Scientist: The target is the HTH-type transcriptional regulator CymR.

Target sequence: MKLSTKGQYGVKAMFDLALHYGGDEPISLKGIAERQGISEYYLEQLMAVLRRQKLVKSVRGAQGGYVLSKDPSLITVGQILSVLEGPVEISDCITDDENIECSRVHYCPTRLIWVKIKTAINDVVSSITLSDMVNDYKELKEINKHLIAKEN

Starting minibinder sequence: DPRYELYLEALEAQRKLLEEFLEPGAARTLAEEAKEKYRGVTEDNEADIFLWIGEQVESIFAAQGGSPEELKILMDKMHTQMQEHRARLAAQ

Computed backbone of the complex, before any changes:
């Protein structure tokens, strides 16, 4: 199953803000775009959505930019994906009022599988904070620095 | 609605830009689909429409074998057009 471009880029943008969280200056749109490989075209629209949903704040002025609206430990990957992927569409077979009794007597074996998969995905992304991502990133950098030093 | 006419002007400018970088038939098809989406534009869905357009442009550009360098130029120009459009809307 493929994650949409919106979801991927949104998580990357939010990670970038989390990596720089606690600094004295807001983070510029161009800076995020360059570091994360996202066009400014896409990023401006993503930030508009994230701001409307109160996950980021914009700061005006010559040193304007974006900051997270709250601590990275309080923002999950699941929240970001929920905001950007929109509502999940539900099959009409369960909500068909014309055949409500037919729905009760029919077992849909594939529905149980999709519910389990959906639940497992939601559980994983809801358990991962931006703070977790920053910590994992920093650990990976330390491992790579050690490997580079060992090779030299 | 004078705001709708500004959207139509922006769409025409975007169509011309797309024809410079994309196959003309694909550029026209995308422009017509974008025009149809703008019939239902709201403040809540405008960003989604722009994101959808960007995804289509990247897909068409990849299918025709375009270079990453040319795509970046196109996307930067689209961004500039979007900013100019929003400035004109704000002046209303």
């Amino acid at each position: 199953m493929k994650l949409s471009t919106k979801g991927q880029y949104g998580v990357k943008a939010m990670f970038d803000l989390a990596l720089h969280y606690g600094g004295d200056e807001p983070i510029s749109l161009k800076g995020i775009a360059e570091r994360q490989g996202i066009s400014e075209y896409y990023l401006e629209q993503l930030m508009a959505v994230l701001r409307r949903q109160k996950l980021v704040k914009s700061v005006r002025g010559a040193q304007g930019g974006y900051v997270l609206s709250k601590d990275p430990s309080l923002i999950t990957v699941g929240q970001i994906l929920s905001v950007l992927e929109g509502p999940v569409e539900i099959s009409d077979c369960i909500t068909d009022d014309e055949n409500i009794e037919c729905s009760r007597v029919h077992y849909c074996p594939t529905r149980l599988i999709w519910v389990k998969i959906k639940t497992a995905i939601n559980d994983v992304v809801s358990s991962i904070t931006l703070s977790d991502m920053v910590n994992d990133y920093k650990e990976l950098k330390e491992i790579n620095k050690h490997l580079i030093a060992k090779e030299n | 609605d004078p705001r709708y006419e500004l959207y139509l002007e922006a769409l025409e400018a975007q169509r011309k830009l797309l024809e410079e970088f994309l196959e003309p038939g694909a550029a026209r098809t995308l422009a017509e689909e974008a025009k149809e989406k703008y019939r239902g534009v709201t403040e809540d869905n405008e960003a989604d429409i722009f994101l959808w357009i960007g995804e289509q442009v990247e897909s068409i550009f990849a299918a025709q074998g375009g270079s990453p360098e040319e795509l970046k130029i196109l996307m930067d120009k689209m961004h500039t057009q979007m900013q100019e459009h929003r400035a004109r809307l704000a002046a209303q």

All structures and outcomes here are a model's predictions, and none has been checked by experiment.

What does Glu43→Ile do, in a loop of the binder?

Colleague: It ranks about the same as the starting design, which remains the reference, meaning the best design so far. Glutamate and isoleucine both only graze the target's Arg52, so the negative charge probably contributes little here.

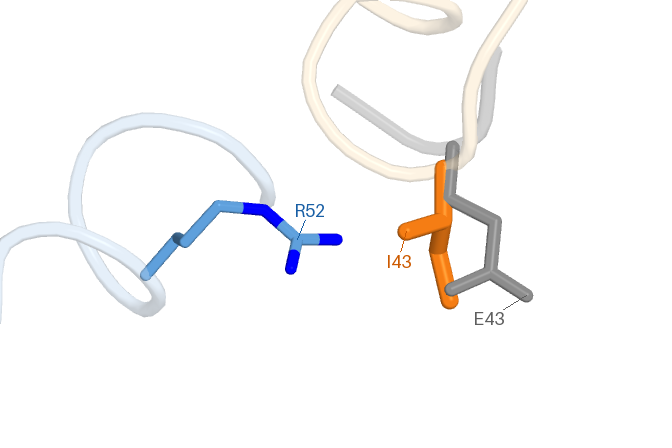
Glu43→Ile beside target Arg52, with the old side chain in gray, the new one in orange and the target in blue. Each close-up shows one of several predicted models, with close polar atoms joined by dashes; the discussion ignores those that don't recur across predictions.

Scientist: How about Glu58→Arg in helix 3, with Met82→Ser in helix 4?

Colleague: That variant is a poorer predicted binder, so neither edit stays. Glu58 rests against the target's Tyr42, whereas arginine only brushes Thr5 and Tyr9. Met82 lies against target Tyr41, Glu44 and Gln45, which the short, polar serine hardly reaches. Either loss of packing could be responsible.

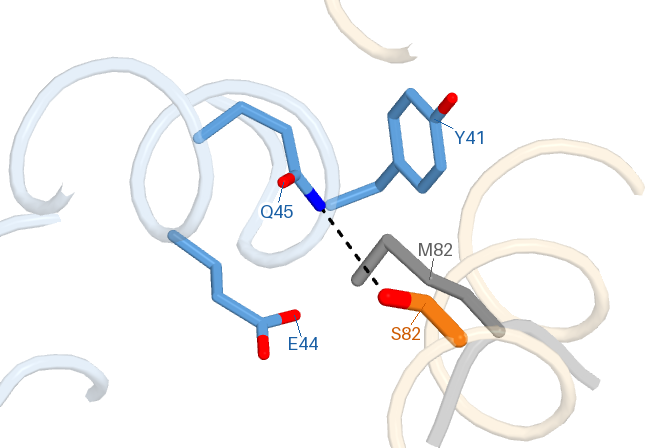
Met82→Ser with target Tyr41, Glu44 and Gln45.

Scientist: And Asp44→Asn, back in the loop?

Colleague: The edit is predicted to be tolerated, with no gain, and the reference keeps aspartate. Both residues make a backbone hydrogen bond with the target's Arg52, which may be why removing the side chain's charge matters so little.

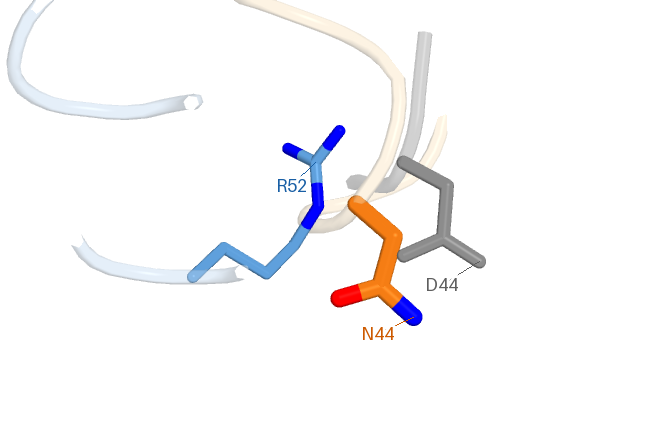
Asp44→Asn next to target Arg52.

Scientist: What happens with Leu51→Ala in helix 3 and Met75→Arg in helix 4?

Colleague: Predicted affinity falls sharply, and the pair is dropped. In the reference, Leu51 nestles among the target's Lys6, Tyr42, Gln45 and Leu46, while Met75 meets Ser39 and Tyr41. The model cannot place the variant reliably, so its contacts are unknown. Alanine may leave a hollow, or arginine's charge may be hard to accommodate.

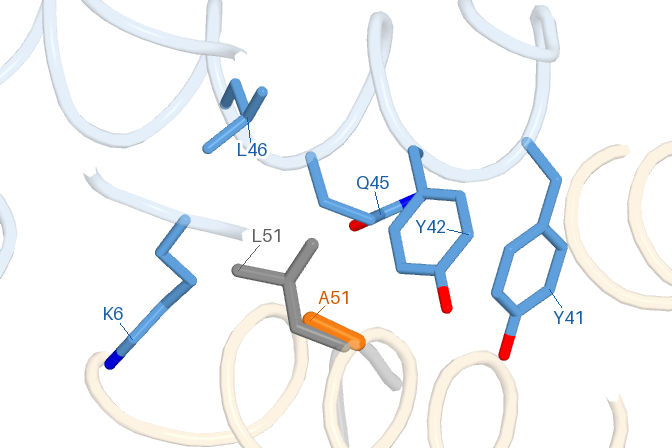
Leu51→Ala, overlaid on the reference pose, with target Lys6, Tyr42, Gln45 and Leu46.

Scientist: What about Gly54→Lys in helix 3, together with Met82→Tyr?

Colleague: This ranks far worse, and the reference stands. Gly54 makes only glancing contact with target Tyr41 and Tyr42, and Met82 sits against Tyr41, Glu44 and Gln45. No dependable structure of the complex emerges. A charge beside the tyrosines could be costly, as could a rigid ring replacing flexible methionine.

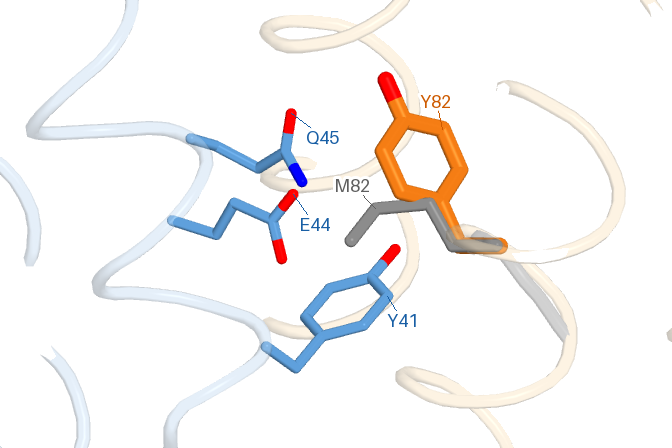
Met82→Tyr, overlaid on the reference pose, with target Tyr41, Glu44 and Gln45.

Scientist: How does Glu55→Asp fare, also in helix 3?

Colleague: It is a better predicted binder and becomes the reference. Glu55 touches the target's Thr5 and Tyr42, with a backbone hydrogen bond to the latter. Asp55 gives up Thr5 but stays against Tyr42, and its hydrogen bond is no longer a backbone one. Aspartate has the same charge and one carbon fewer, so the shorter reach probably suits that tyrosine.

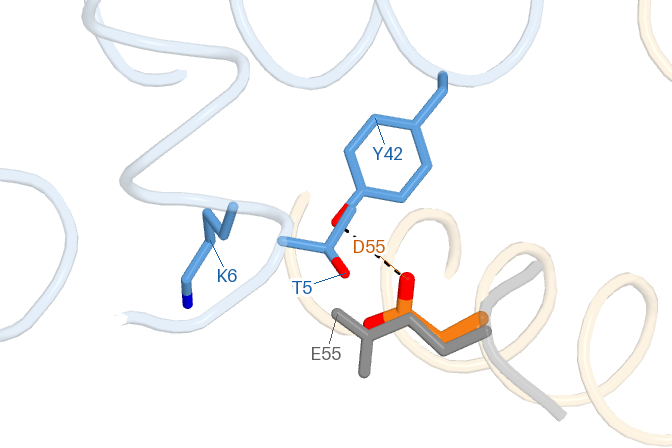
Glu55→Asp with target Thr5, Lys6 and Tyr42.

Scientist: With Asp55 in place, what does His79→Arg do in helix 4?

Colleague: It is predicted to be damaging, so histidine stays. His79 leans on target Glu40 and Tyr41 and hydrogen-bonds to Glu44. Arginine keeps that packing and forms salt bridges with Glu40 and Glu44. These contacts look favorable and don't explain the result: added charge pairs need not improve a design.

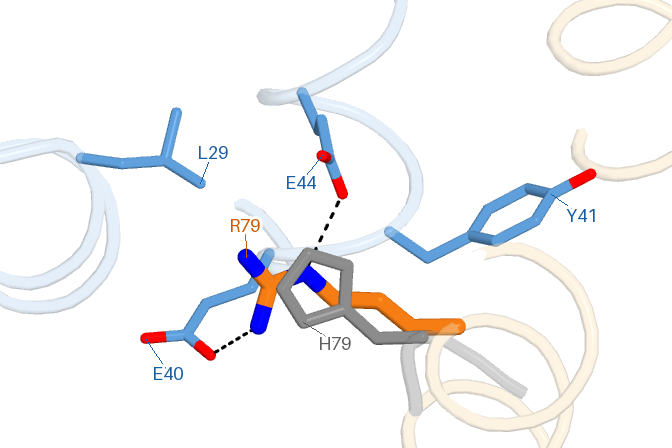
His79→Arg with target Glu40, Tyr41 and Glu44.

Scientist: And Thr29→Ser, in helix 2?

Colleague: Predicted affinity is essentially unchanged, and the edit isn't kept. Neither residue has a lasting contact with the target, so the lost methyl group presumably makes little difference to the interface.

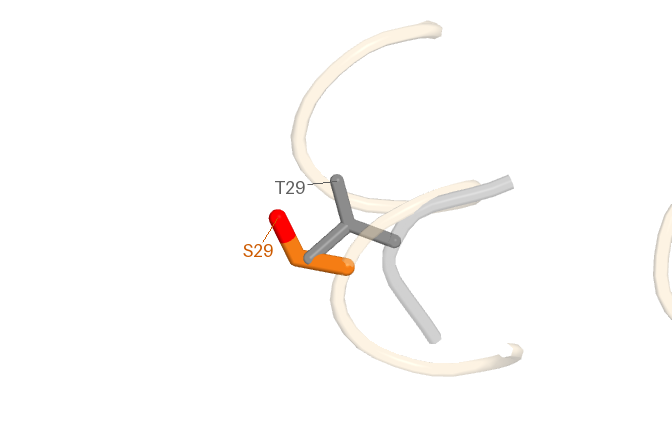
Thr29→Ser, with no target residue near enough to draw.

Scientist: What comes of Leu51→Gln with Met82→Leu?

Colleague: By the model, this variant is much less likely to bind, and it is set aside. Its position on the target is too uncertain to read contacts from. Glutamine brings a polar amide where Leu51 meets target Tyr42 and Leu46, a plausible cost, though the branched leucine at 82 may also fit poorly.

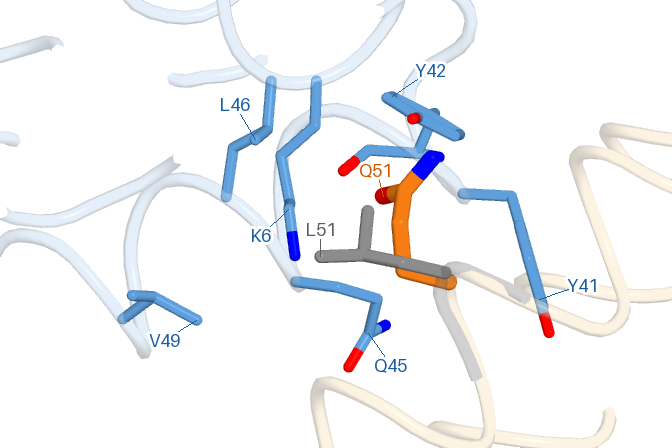
Leu51→Gln, overlaid on the reference pose, with target Lys6, Tyr42, Gln45 and Leu46.

Scientist: What about Gly54→Leu with Met75→His?

Colleague: Predicted affinity rises, and both edits join Asp55 in the reference. Where glycine scarcely reaches the target's Tyr41, leucine lies against both Tyr41 and Tyr42. His75 loses methionine's contact with Tyr41 but stays on target Ser39 and adds a hydrogen bond to it. Covering the aromatic rings and pairing with the serine could each help, but their effects can't be separated.

Elsewhere, the binder's His79 settles against target Glu44, and its Asp76 no longer sits near the like-charged Glu40. In exchange, binder Phe50 loses a backbone hydrogen bond to Tyr41, and Met82 loses its contact with Gln45.

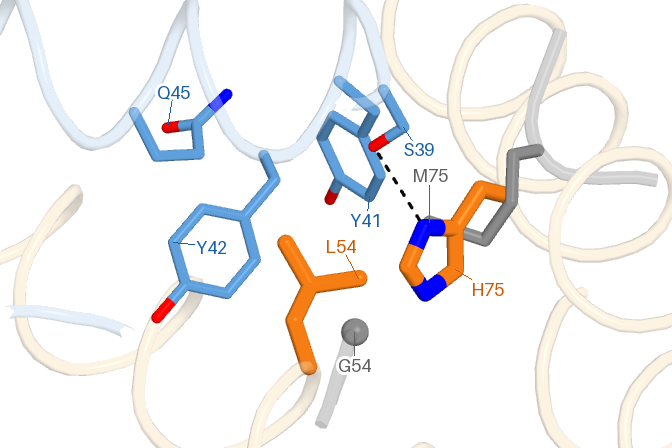
Gly54→Leu and Met75→His with target Ser39, Tyr41, Tyr42 and Gln45.

Scientist: How does Glu58→Lys do on its own?

Colleague: It ranks worse, and glutamate is retained. In this reference Glu58 only skims the target's Thr5, while lysine hydrogen-bonds to it, so the contacts don't account for the decline. Since the earlier variant with arginine here also ranks worse, a positive charge may be unwelcome.

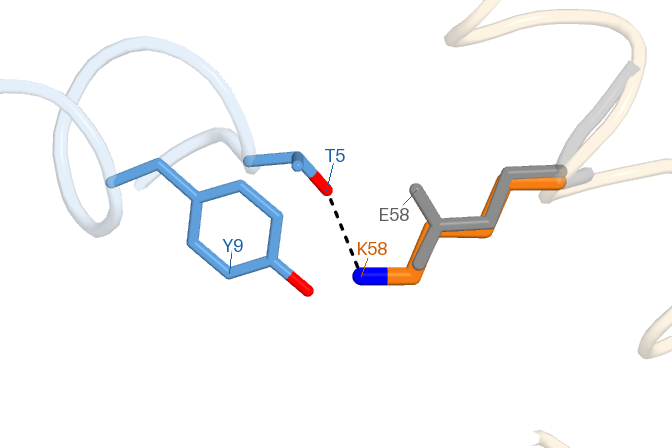
Glu58→Lys near target Thr5 and Tyr9.

Scientist: And Gln14→Val in helix 1, with Leu51→Asp?

Colleague: The pair is predicted to be severely damaging and is discarded. The model finds no trustworthy arrangement of the complex. Gln14 has only marginal contact with target Tyr41, whereas Leu51 is tucked in beside Tyr42 and Leu46. Burying aspartate's charge there seems the likelier problem, although valine can't be cleared.

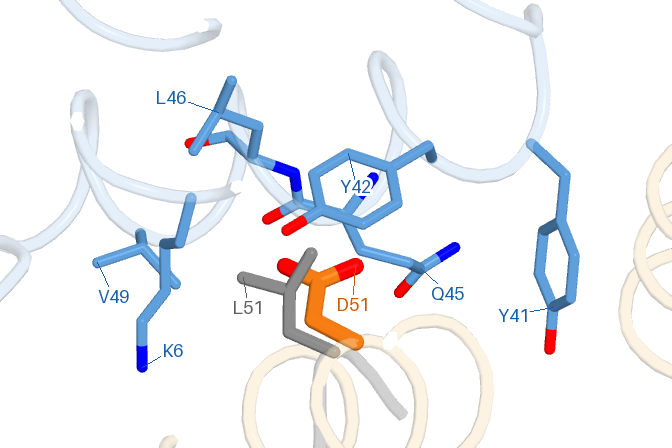
Leu51→Asp, overlaid on the reference pose, with target Lys6, Tyr42, Gln45 and Leu46.

Scientist: What do Phe50→Ala and Leu51→Phe do, side by side in helix 3?

Colleague: They give a far poorer predicted binder, leaving the reference unchanged. Ala50 still meets the target's Gln45, as Phe50 does. Phe51 keeps leucine's partners and reaches target Val49 too. However, binder Asp55 loses its packing against Tyr42, and His75 its hydrogen bond to Ser39. The bulky ring may shift the binder enough to disturb those contacts.

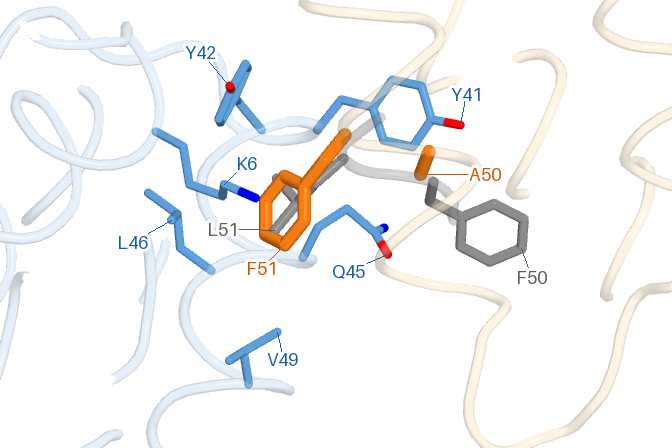
Phe50→Ala and Leu51→Phe with target Lys6, Tyr42, Gln45, Leu46 and Val49.

Scientist: How about Leu54→Met with Met82→Val?

Colleague: Predicted affinity falls, so neither is carried forward. Met54 touches target Tyr42 but loses Tyr41, while Val82 keeps methionine's contact with Tyr41. The binder's Phe50 now reaches both tyrosines, Asp55 trades its hydrogen bond and packing with Tyr42 for a salt bridge to target Lys6, and His75 loses its bond to Ser39. The new contacts apparently don't repay the losses, and either edit could be the cause.

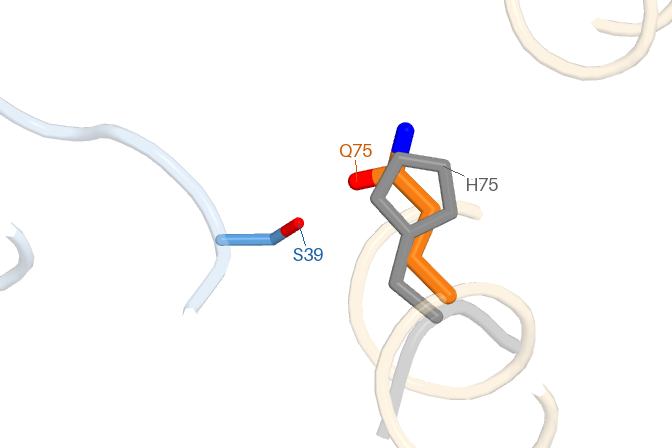
His75→Gln, overlaid on the reference pose, with target Ser39.

Scientist: From the same reference, and preceding that variant, what of Ile53→Glu in helix 3 with His75→Gln?

Colleague: It ranks far worse and is not kept. The model gives no reliable placement. Ile53 has no persistent target contact, so a charge there may upset the binder's own packing. Glutamine might also fail to reproduce histidine's hydrogen bond to target Ser39.

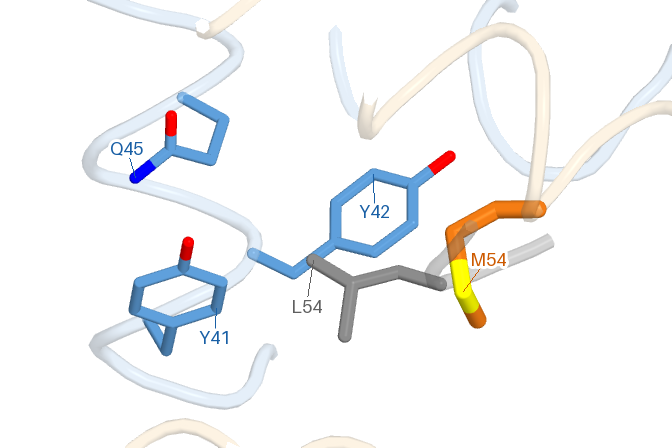
Leu54→Met with target Tyr41, Tyr42 and Gln45.

Scientist: And Phe50→Ala with Leu51→Ile?

Colleague: This variant ranks better and becomes the reference. Ala50 retains the contact with target Gln45, and Ile51, like leucine, fits among Lys6, Tyr42, Gln45 and Leu46. Binder Asp48 regains a salt bridge to Lys6 seen in the starting design, while His79 loses its packing against Glu44. Because the Phe51 variant also carries Ala50, isoleucine is clearly favored over phenylalanine, perhaps for its compact shape. The gain over the previous reference could still come from either edit.

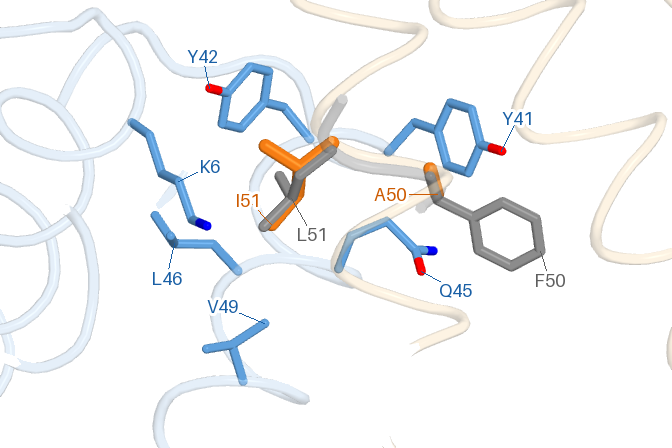
Phe50→Ala and Leu51→Ile with target Lys6, Tyr42, Gln45 and Leu46.

Scientist: Which design is best overall?

Colleague: That one, carrying Phe50→Ala, Leu51→Ile, Gly54→Leu, Glu55→Asp and Met75→His. It ranks far better than the start, and the model is confident of its interface.

Final sequence: DPRYELYLEALEAQRKLLEEFLEPGAARTLAEEAKEKYRGVTEDNEADIAIWILDQVESIFAAQGGSPEELKILHDKMHTQMQEHRARLAAQ

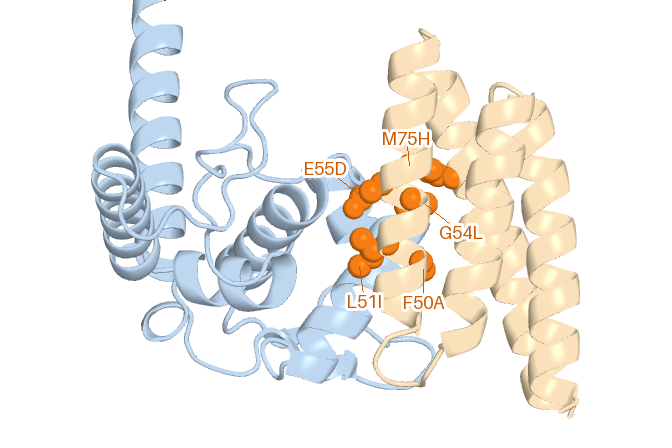
The final complex, with the target in pale blue, the binder in pale orange and side chains that differ from the start as orange spheres.

Scientist: So what does CymR want from a binder?

Colleague: The predictions favor nonpolar cover for the target helix bearing Tyr41, Tyr42, Gln45 and Leu46, edged with polar contacts. On binder helix 3, that means a medium aliphatic residue at 51, best as isoleucine beside Ala50, then leucine at 54 across the tyrosines and aspartate at 55 bonding to Tyr42. On helix 4, they favor histidines at 75 and 79, bonding to target Ser39 and Glu44, and methionines at 78 and 82 against Tyr41. The binder's Asp48 pairs with target Lys6 and Arg52.

They disfavor phenylalanine at 51, lysine at 58 and arginine at 79. Small, polar or charged residues at 51, charges at 53 or 54 and replacements for Met82 also look risky, though that evidence comes only from paired edits.